# A nanobody against ferrous iron transport protein A

Look first at an arginine on one of the target's strands. Its side chain offers a binder two things: a hydrocarbon stem to lean on and a charged tip that donates hydrogen bonds. The target is ferrous iron transport protein A from Bacillota, possibly a single domain of it, and our binder is a nanobody. Every structure and effect we discuss is a prediction, with no binding measurements behind it.

Target sequence: MAGKTTLNNLPSGSFALVTEVLAEGLIRRRLLDLGLVPGTRVEVVRRSPAGDPTAFNIRGAIIALRKEVAGQVLVSPLGDEAAG

Starting nanobody: QVQLQESGGGLVQAGGSLRLSCTYSGQTGGIWLMGWFRQAPGKERETVATIEISSGSTQYADAVKGRFTISRDNAKDTVYLEMNSLKPEDTAVYYCASTLSPRGEIERFNWGQGTQVTVSS

Predicted starting complex, target first:
Amino acid sequence: MAGKTTLNNLPSGSFALVTEVLAEGLIRRRLLDLGLVPGTRVEVVRRSPAGDPTAFNIRGAIIALRKEVAGQVLVSPLGDEAAG
Amino acid sequence: QVQLQESGGGLVQAGGSLRLSCTYSGQTGGIWLMGWFRQAPGKERETVATIEISSGSTQYADAVKGRFTISRDNAKDTVYLEMNSLKPEDTAVYYCASTLSPRGEIERFNWGQGTQVTVSS
């Protein structure tokens, strides 16, 4: 699928649309409750210098995710929304 | 677990300056990130500036680079946002926020109550 990646692969300050949540069980439920559902725009607020964790903005709710969890959310990067 | 108290908002003319303060308390030993975020009417809350507490590493939104400075004073458990060259488009409720390093999978940010900054032309 051209243009698809996971949340943990996005650079700081970039935007993306959620396309699918691959997580299962309790983690899936928590991600969906936080608004990580298909069609939602997400901003990468910043990444730890160590590469993990990463902070995301989901319609004004800010969360920190470990890379293992962020890697379970498929997204399409928003090229025209990435401009600062 | 972490309590945040904001101060310093108000009304200022364009070109003016304000300094916001956020004092944090409670169980602060695991704080990874502190930051300032803002929300104007009809808009989503957006990132203004963040600071990683242990390293002092800062990051700024493009719209505020060169005008705003985030800093910390470890002796006072306080984070500041110095806002210079203010513009009417900087008008918003400004929120202080913090998060711990996520020990598990997901950690939500703790938020202050917000402080109004109004920049008149």
């Amino acid at each position: 699928m051209a243009g698809k990646t996971t949340l943990n692969n996005l650079p700081s300050g970039s935007f993306a649309l959620v396309t699918e949540v691959l997580a299962e069980g309790l983690i899936r439920r928590r991600l969906l409750d936080l608004g990580l559902v298909p069609g939602t725009r997400v901003e990468v607020v910043r990444r730890s210098p160590a590469g993990d964790p990463t902070a995301f903005n989901i319609r004004g709710a800010i969360i920190a995710l470990r890379k293992e969890v962020a890697g379970q959310v498929l997204v399409s990067p928003l090229g025209d929304e990435a401009a600062g | 677990q972490v309590q945040l108290q904001e101060s310093g908002g108000g009304l200022v003319q364009a070109g003016g300056s304000l300094r916001l303060s956020c004092t944090y308390s409670g169980q602060t030993g695991g704080i990874w990130l502190m930051g300032w975020f803002r929300q104007a009417p009809g808009k989503e809350r957006e990132t203004v500036a963040t600071i990683e507490i242990s390293s002092g590493s800062t990051q700024y939104a493009d719209a505020v680079k060169g005008r705003f400075t985030i800093s910390r004073d470890n002796a006072k458990d306080t984070v500041y946002l110095e806002m210079n060259s203010l513009k009417p488009e900087d008008t918003a409720v400004y929120y202080c926020a913090s998060t711990l390093s996520p020990r598990g999978e997901i950690e939500r940010f703790n938020w202050g109550q917000g402080t109004q900054v109004t920049v008149s032309s």

Numbering is sequential along each chain, with no antibody scheme. Our arginine is target R46, and the nanobody's CDR1 and CDR2 loops gather around it. CDR3 pairs its backbone with target I62, A64 and R66 and reaches a helical patch containing I27, R30, L31 and L34. Framework residues also touch target I62.

Each mutant is built on the baseline, the best design so far, and compared with it. Changes come in pairs, so we can seldom credit one alone.

## The CDR loops around the target's arginines

We begin with L to G at position 33 and S to T at position 101, and computed binding goes down. In the baseline, CDR1's L33 rests against target R46, and CDR3's S101 hydrogen-bonds to target R66. The mutant has no reliable pose. Glycine removes a packing surface, while threonine keeps a hydroxyl, so I tentatively suspect the glycine.

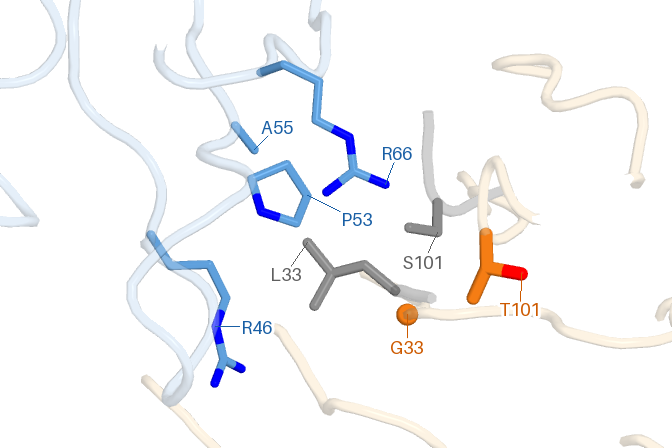
L to G at 33 and S to T at 101, laid onto the baseline pose near target R46 and R66, with old side chains gray, new ones orange and target residues blue. In every panel, a dashed line is a polar contact in that particular model; the text counts only contacts that most of the models share.

Next come Q to R at position 59 and E to M at position 105, which are predicted to be advantageous. In CDR2, glutamine bonded to the backbone of target V45; arginine instead bonds to the backbone of target S12 and packs there, still touching R46. In CDR3, methionine keeps the backbone bond to target R66 and the contact with V69, trading packing on I27 for R66. An uncharged chain may suit this partly oily spot. Nearby, binder T47 gains a bond to target E43, while binder S101 loses its bond. This becomes the baseline.

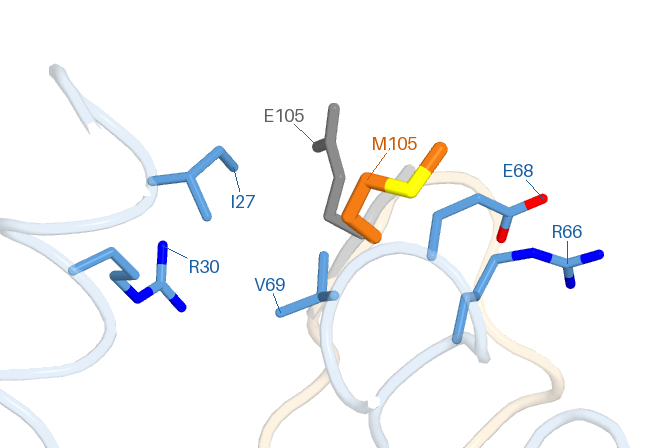
E to M at 105, among target I27, R30, R66 and V69.

With T to Y at position 50 and M to R at position 105, computed binding goes down sharply. CDR2's small T50 was hydrogen-bonded to target R46, and tyrosine may not fit there. The new arginine could also be repelled by target R66. These are guesses, since the placement is uncertain.

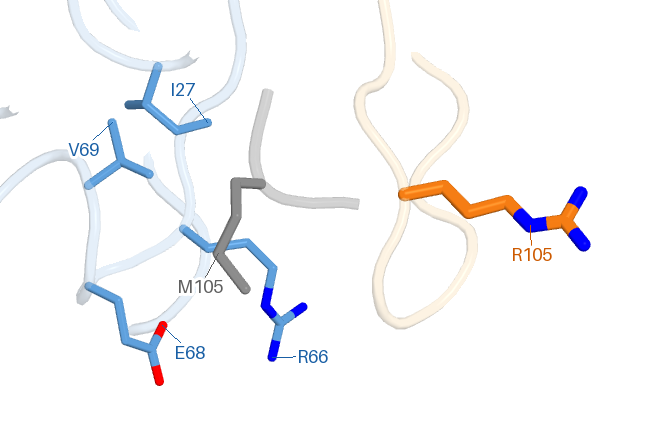
M to R at 105, laid onto the baseline pose beside target I27, R66 and V69.

M to F at position 105 with R to W at position 108 is predicted to destabilize the complex severely. Binder R108, in CDR3, sat near the like charge of target R30, so replacing it might seem helpful. But methionine's flexible fit against target R66 and V69 goes too, and no dependable pose shows which ring causes trouble.

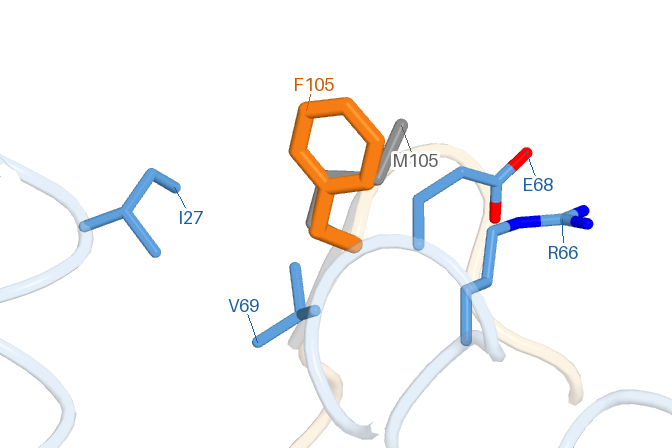
M to F at 105, near target I27, R66 and V69.

## The strands and their edges

T to W at position 58 and F to R at position 109 are predicted to be very damaging. CDR2's T58 only grazed target R46, whereas CDR3's F109 covered target A55, I62 and I63. Putting a charge on that hydrophobic surface is the likelier problem, though the mutant cannot be placed with confidence.

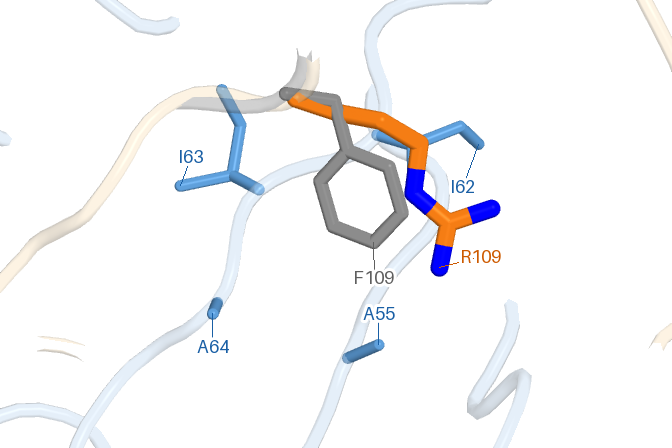
F to R at 109, by target A55, I62, I63 and A64.

Now take S to N at position 57 and G to V at position 104: computed binding goes down. CDR2's S57 bonded to target R46 through both backbone and side chain, while CDR3's G104 hardly met target R66. Valine may forbid a loop shape that glycine allows, but the pose is too uncertain to tell.

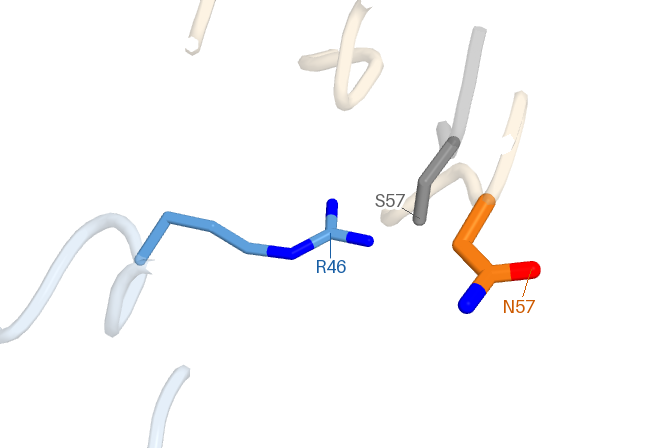
S to N at 57, beside target R46.

For E to R at position 52 with I to R at position 106, computed binding goes down steeply. CDR2's E52 lay against target R46 and P49, and CDR3's I106 against target R30 and L65. No convincing pose emerges. Both changes bring positive charge toward a target arginine, which plausibly costs a lot.

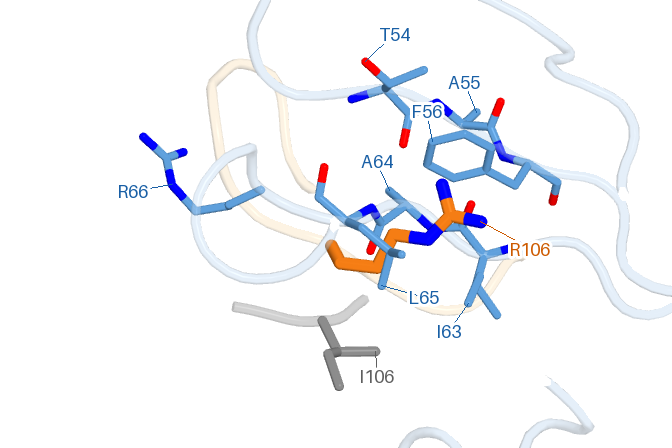
I to R at 106, laid onto the baseline pose near target I63, A64, L65 and R66.

M to T at position 105 and F to L at position 109 are predicted to destabilize the complex greatly. Both side chains shrink, and may no longer cover target V69 and the surface around I62, respectively. The new contacts are unresolved, but hydrophobicity alone may be insufficient at 109.

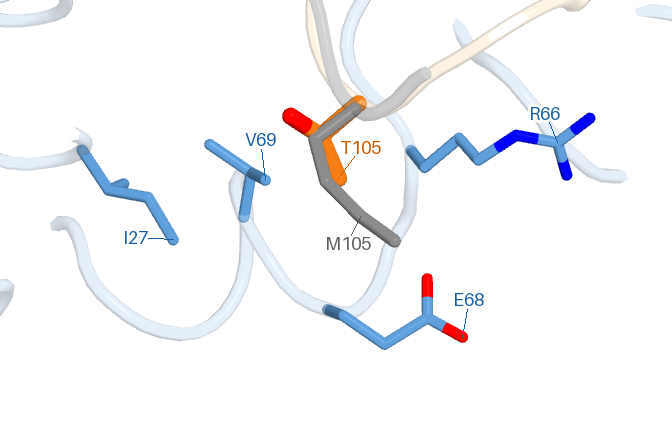
M to T at 105, near target I27, R66 and V69.

Changing W to Q at position 32 and R to S at position 59 is predicted to do heavy damage. CDR1's tryptophan spread across target S48, P53, T54 and A55, and the binder's arginine reached target S12. Smaller polar residues probably replace neither, and the model finds no trustworthy arrangement.

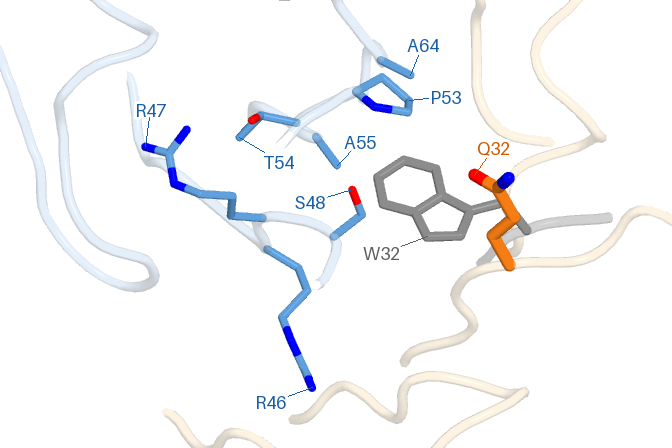
W to Q at 32, near target S48, P53, T54 and A55.

## CDR3 at the helix, CDR1 and CDR2 at the loop

With I to V at position 106 and E to Y at position 107, computed binding goes down. Here we can inspect the contacts. Valine keeps target L65 but loses R30. Tyrosine preserves the backbone bond to target A64 and adds packing there, and binder E52 gains a salt bridge to target R46. My inference is that these gains may not repay the shorter reach at 106.

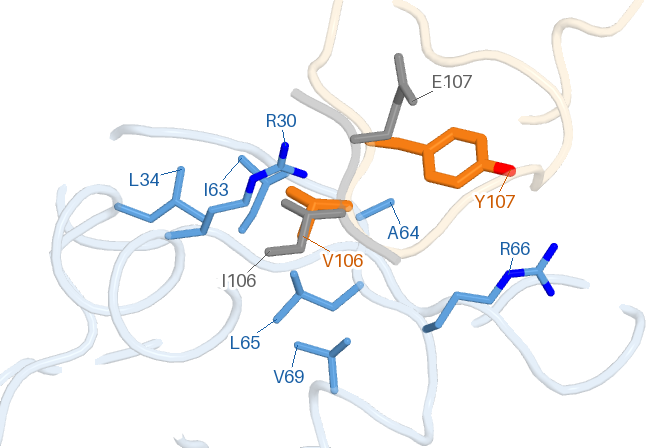
I to V at 106 and E to Y at 107, with target R30, A64 and L65.

T to E at position 50 and E to F at position 52 are predicted to be highly damaging. Moving the acid within CDR2 disturbs both threonine's bond to target R46 and glutamate's packing on R46 and P49. Crowding is possible, though we have no firm pose to check.

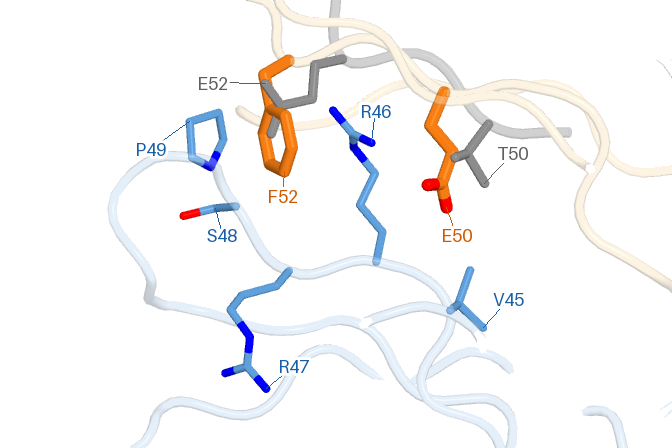
T to E at 50 and E to F at 52, near target R46 and P49.

In CDR1, W to Y at position 32 with L to F at position 33 sends computed binding far down. Tyrosine offers less surface than tryptophan to the target's S48 to A55 stretch, and phenylalanine needs more room than leucine against target R46. Either could matter; the mutant's position remains unclear.

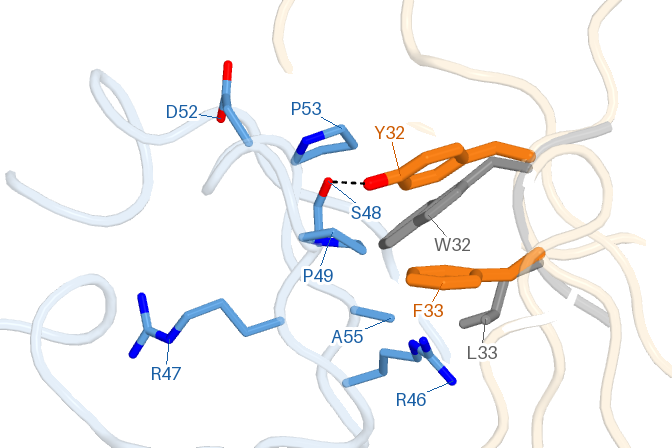
W to Y at 32 and L to F at 33, near target R46, S48, P53 and A55.

I to F at position 106 and E to I at position 107 are predicted to stabilize the complex greatly. Isoleucine at 106 touched target R30 and L65; phenylalanine adds L31, L34, I63 and V69, apparently filling a hydrophobic pocket between helix and strand. At 107, isoleucine keeps the backbone bond to target A64 and now packs on P53, A64 and R66. Binder G104 also bonds to target R66, and binder E52 forms a salt bridge with R46. Both changes plausibly bury more nonpolar surface, and we carry them forward.

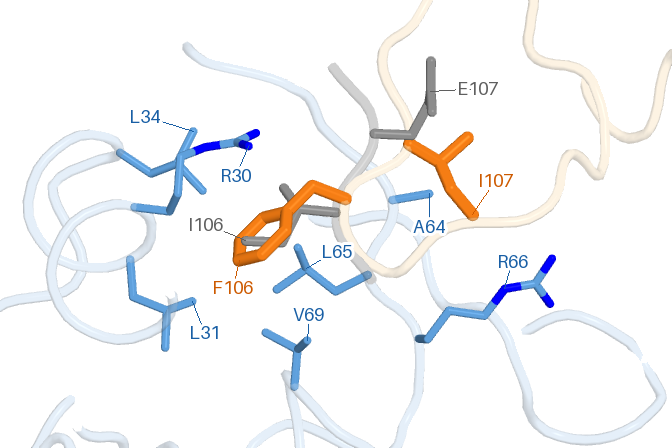
I to F at 106 and E to I at 107, among target R30, L31, L34, A64, L65 and R66.

## CDR2 beside target R46, CDR3 beside target R66

Computed binding goes up with E to D at position 52 and T to P at position 58. The shorter aspartate keeps target P49 but loses both packing and the salt bridge with R46. Proline, like threonine, only brushes R46. The contacts do not explain this gain, although proline might stiffen CDR2. This is our new baseline.

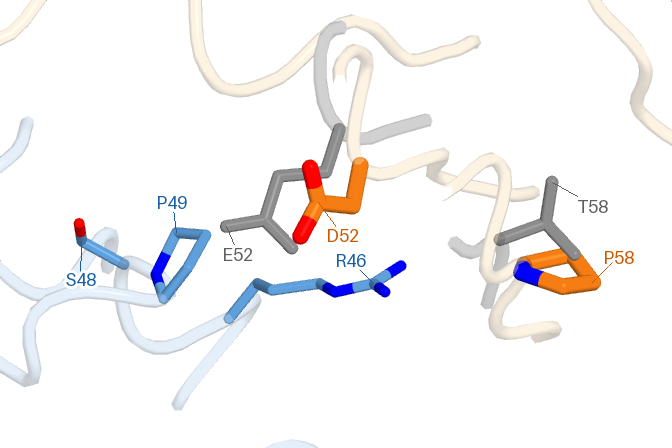
E to D at 52 and T to P at 58, near target R46, S48 and P49.

S to T at position 57 and R to K at position 103 are predicted to be tolerated, with little net effect. Threonine keeps the backbone bond to target R46 but loses the side-chain bond, which suggests that bond is dispensable. CDR3's lysine stays as peripheral to target R66 as arginine was. The baseline stands.

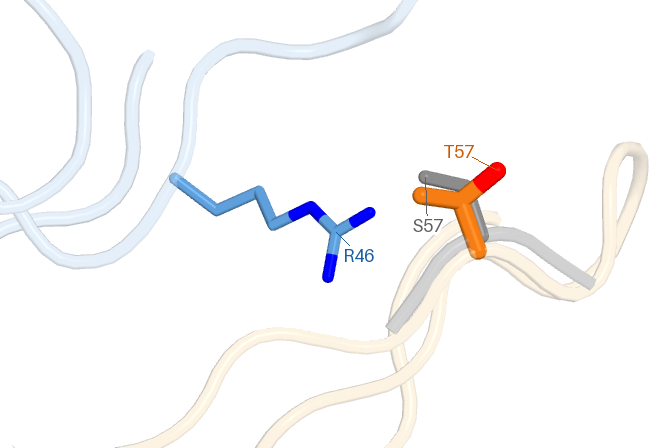
S to T at 57, beside target R46.

Under S to Q at position 57 and T to N at position 99, computed binding goes down. Glutamine also retains only the backbone bond to target R46, while CDR3's position 99 loses its faint contact with target A64. Binder R45 trades packing on target I62 for a bond to G60. Since the previous mutant tolerates the same loss at 57, the cause may be glutamine's length or the change at 99.

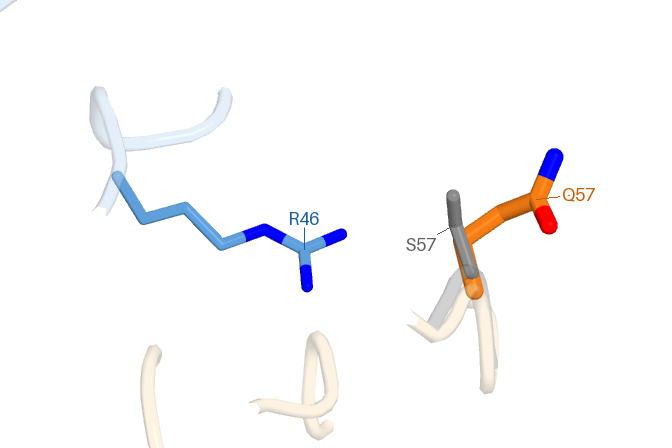
S to Q at 57, beside target R46.

S to D at position 57 with M to W at position 105 leaves computed binding about level, so neither is kept. Aspartate replaces serine's side-chain bond with a salt bridge to target R46. Tryptophan keeps methionine's contacts with target I27, R66 and V69 and adds E68. A large ring can apparently fit here, but extra contacts need not bring a predicted gain.

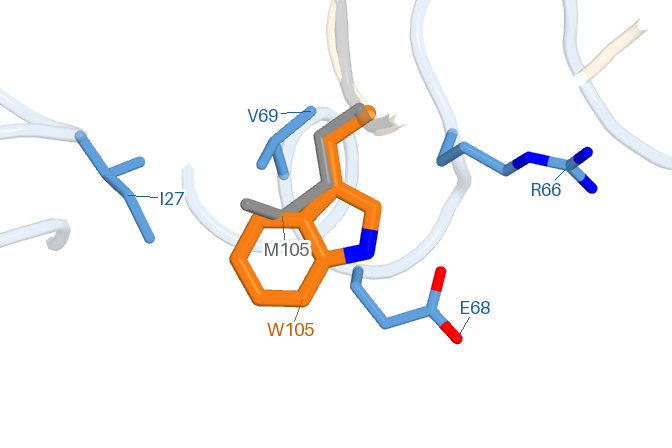
M to W at 105, among target I27, R66, E68 and V69.

M to D at position 105 and I to S at position 107 are predicted to be severely damaging. Both backbone bonds survive, and aspartate even forms a salt bridge with target R30. Yet 105 stops packing on target I27 and R66, serine gives up isoleucine's packing, and binder F106 loses target L31 and V69. The charge pair seemingly cannot replace that nonpolar contact.

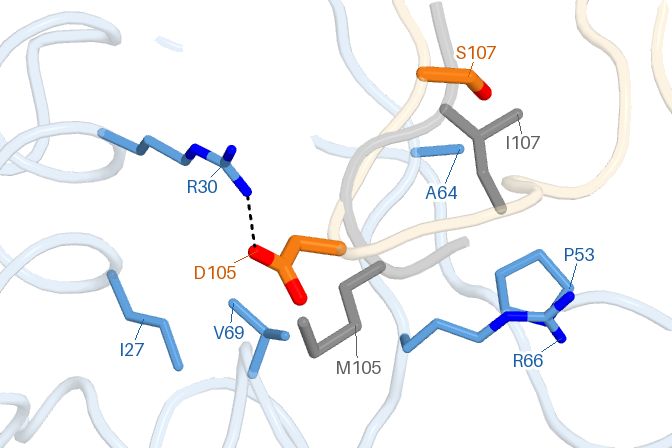
M to D at 105 and I to S at 107, among target I27, R30, P53, A64 and R66.

## What this target wants

The best design carries D52, P58, R59, M105, F106 and I107. Its computed binding is far above that of the starting nanobody, and its interface is confidently predicted.

Final nanobody: QVQLQESGGGLVQAGGSLRLSCTYSGQTGGIWLMGWFRQAPGKERETVATIDISSGSPRYADAVKGRFTISRDNAKDTVYLEMNSLKPEDTAVYYCASTLSPRGMFIRFNWGQGTQVTVSS

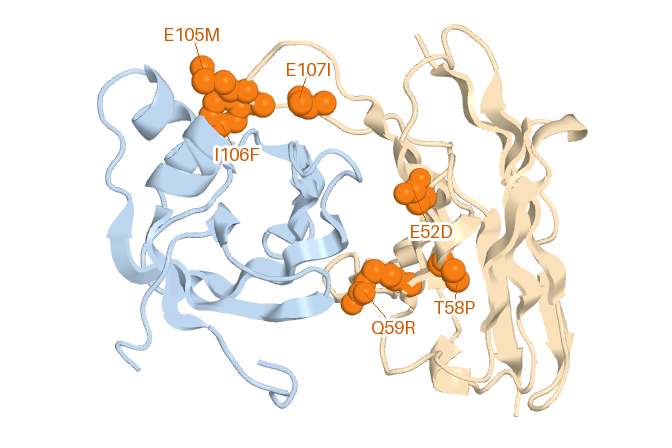
The final complex, with the target pale blue, the binder pale orange and side chains that differ from the start as orange spheres.

The predictions favor a hydrophobic CDR3 held by backbone bonds to target A64 and R66. They favor phenylalanine at 106 for the pocket around target L31, L34 and L65, isoleucine at 107 against P53 and A64, and methionine, or perhaps tryptophan, at 105. Binder F109, with framework F37 and W111, covers target I62.

Around target R46, the predictions favor keeping binder W32 and L33 for packing, small polar residues at 50 and 57, aspartate at 52 paired with proline at 58, and arginine at 59 reaching target S12.

Remembering that every change has a partner, they argue against arginine at 52, 105, 106 or 109, larger side chains at 50, and shrinking the side chains that pack at 32, 33, 105 to 107 and 109. Although this site is rich in arginines, the predictions favor well-fitted nonpolar packing over added salt bridges.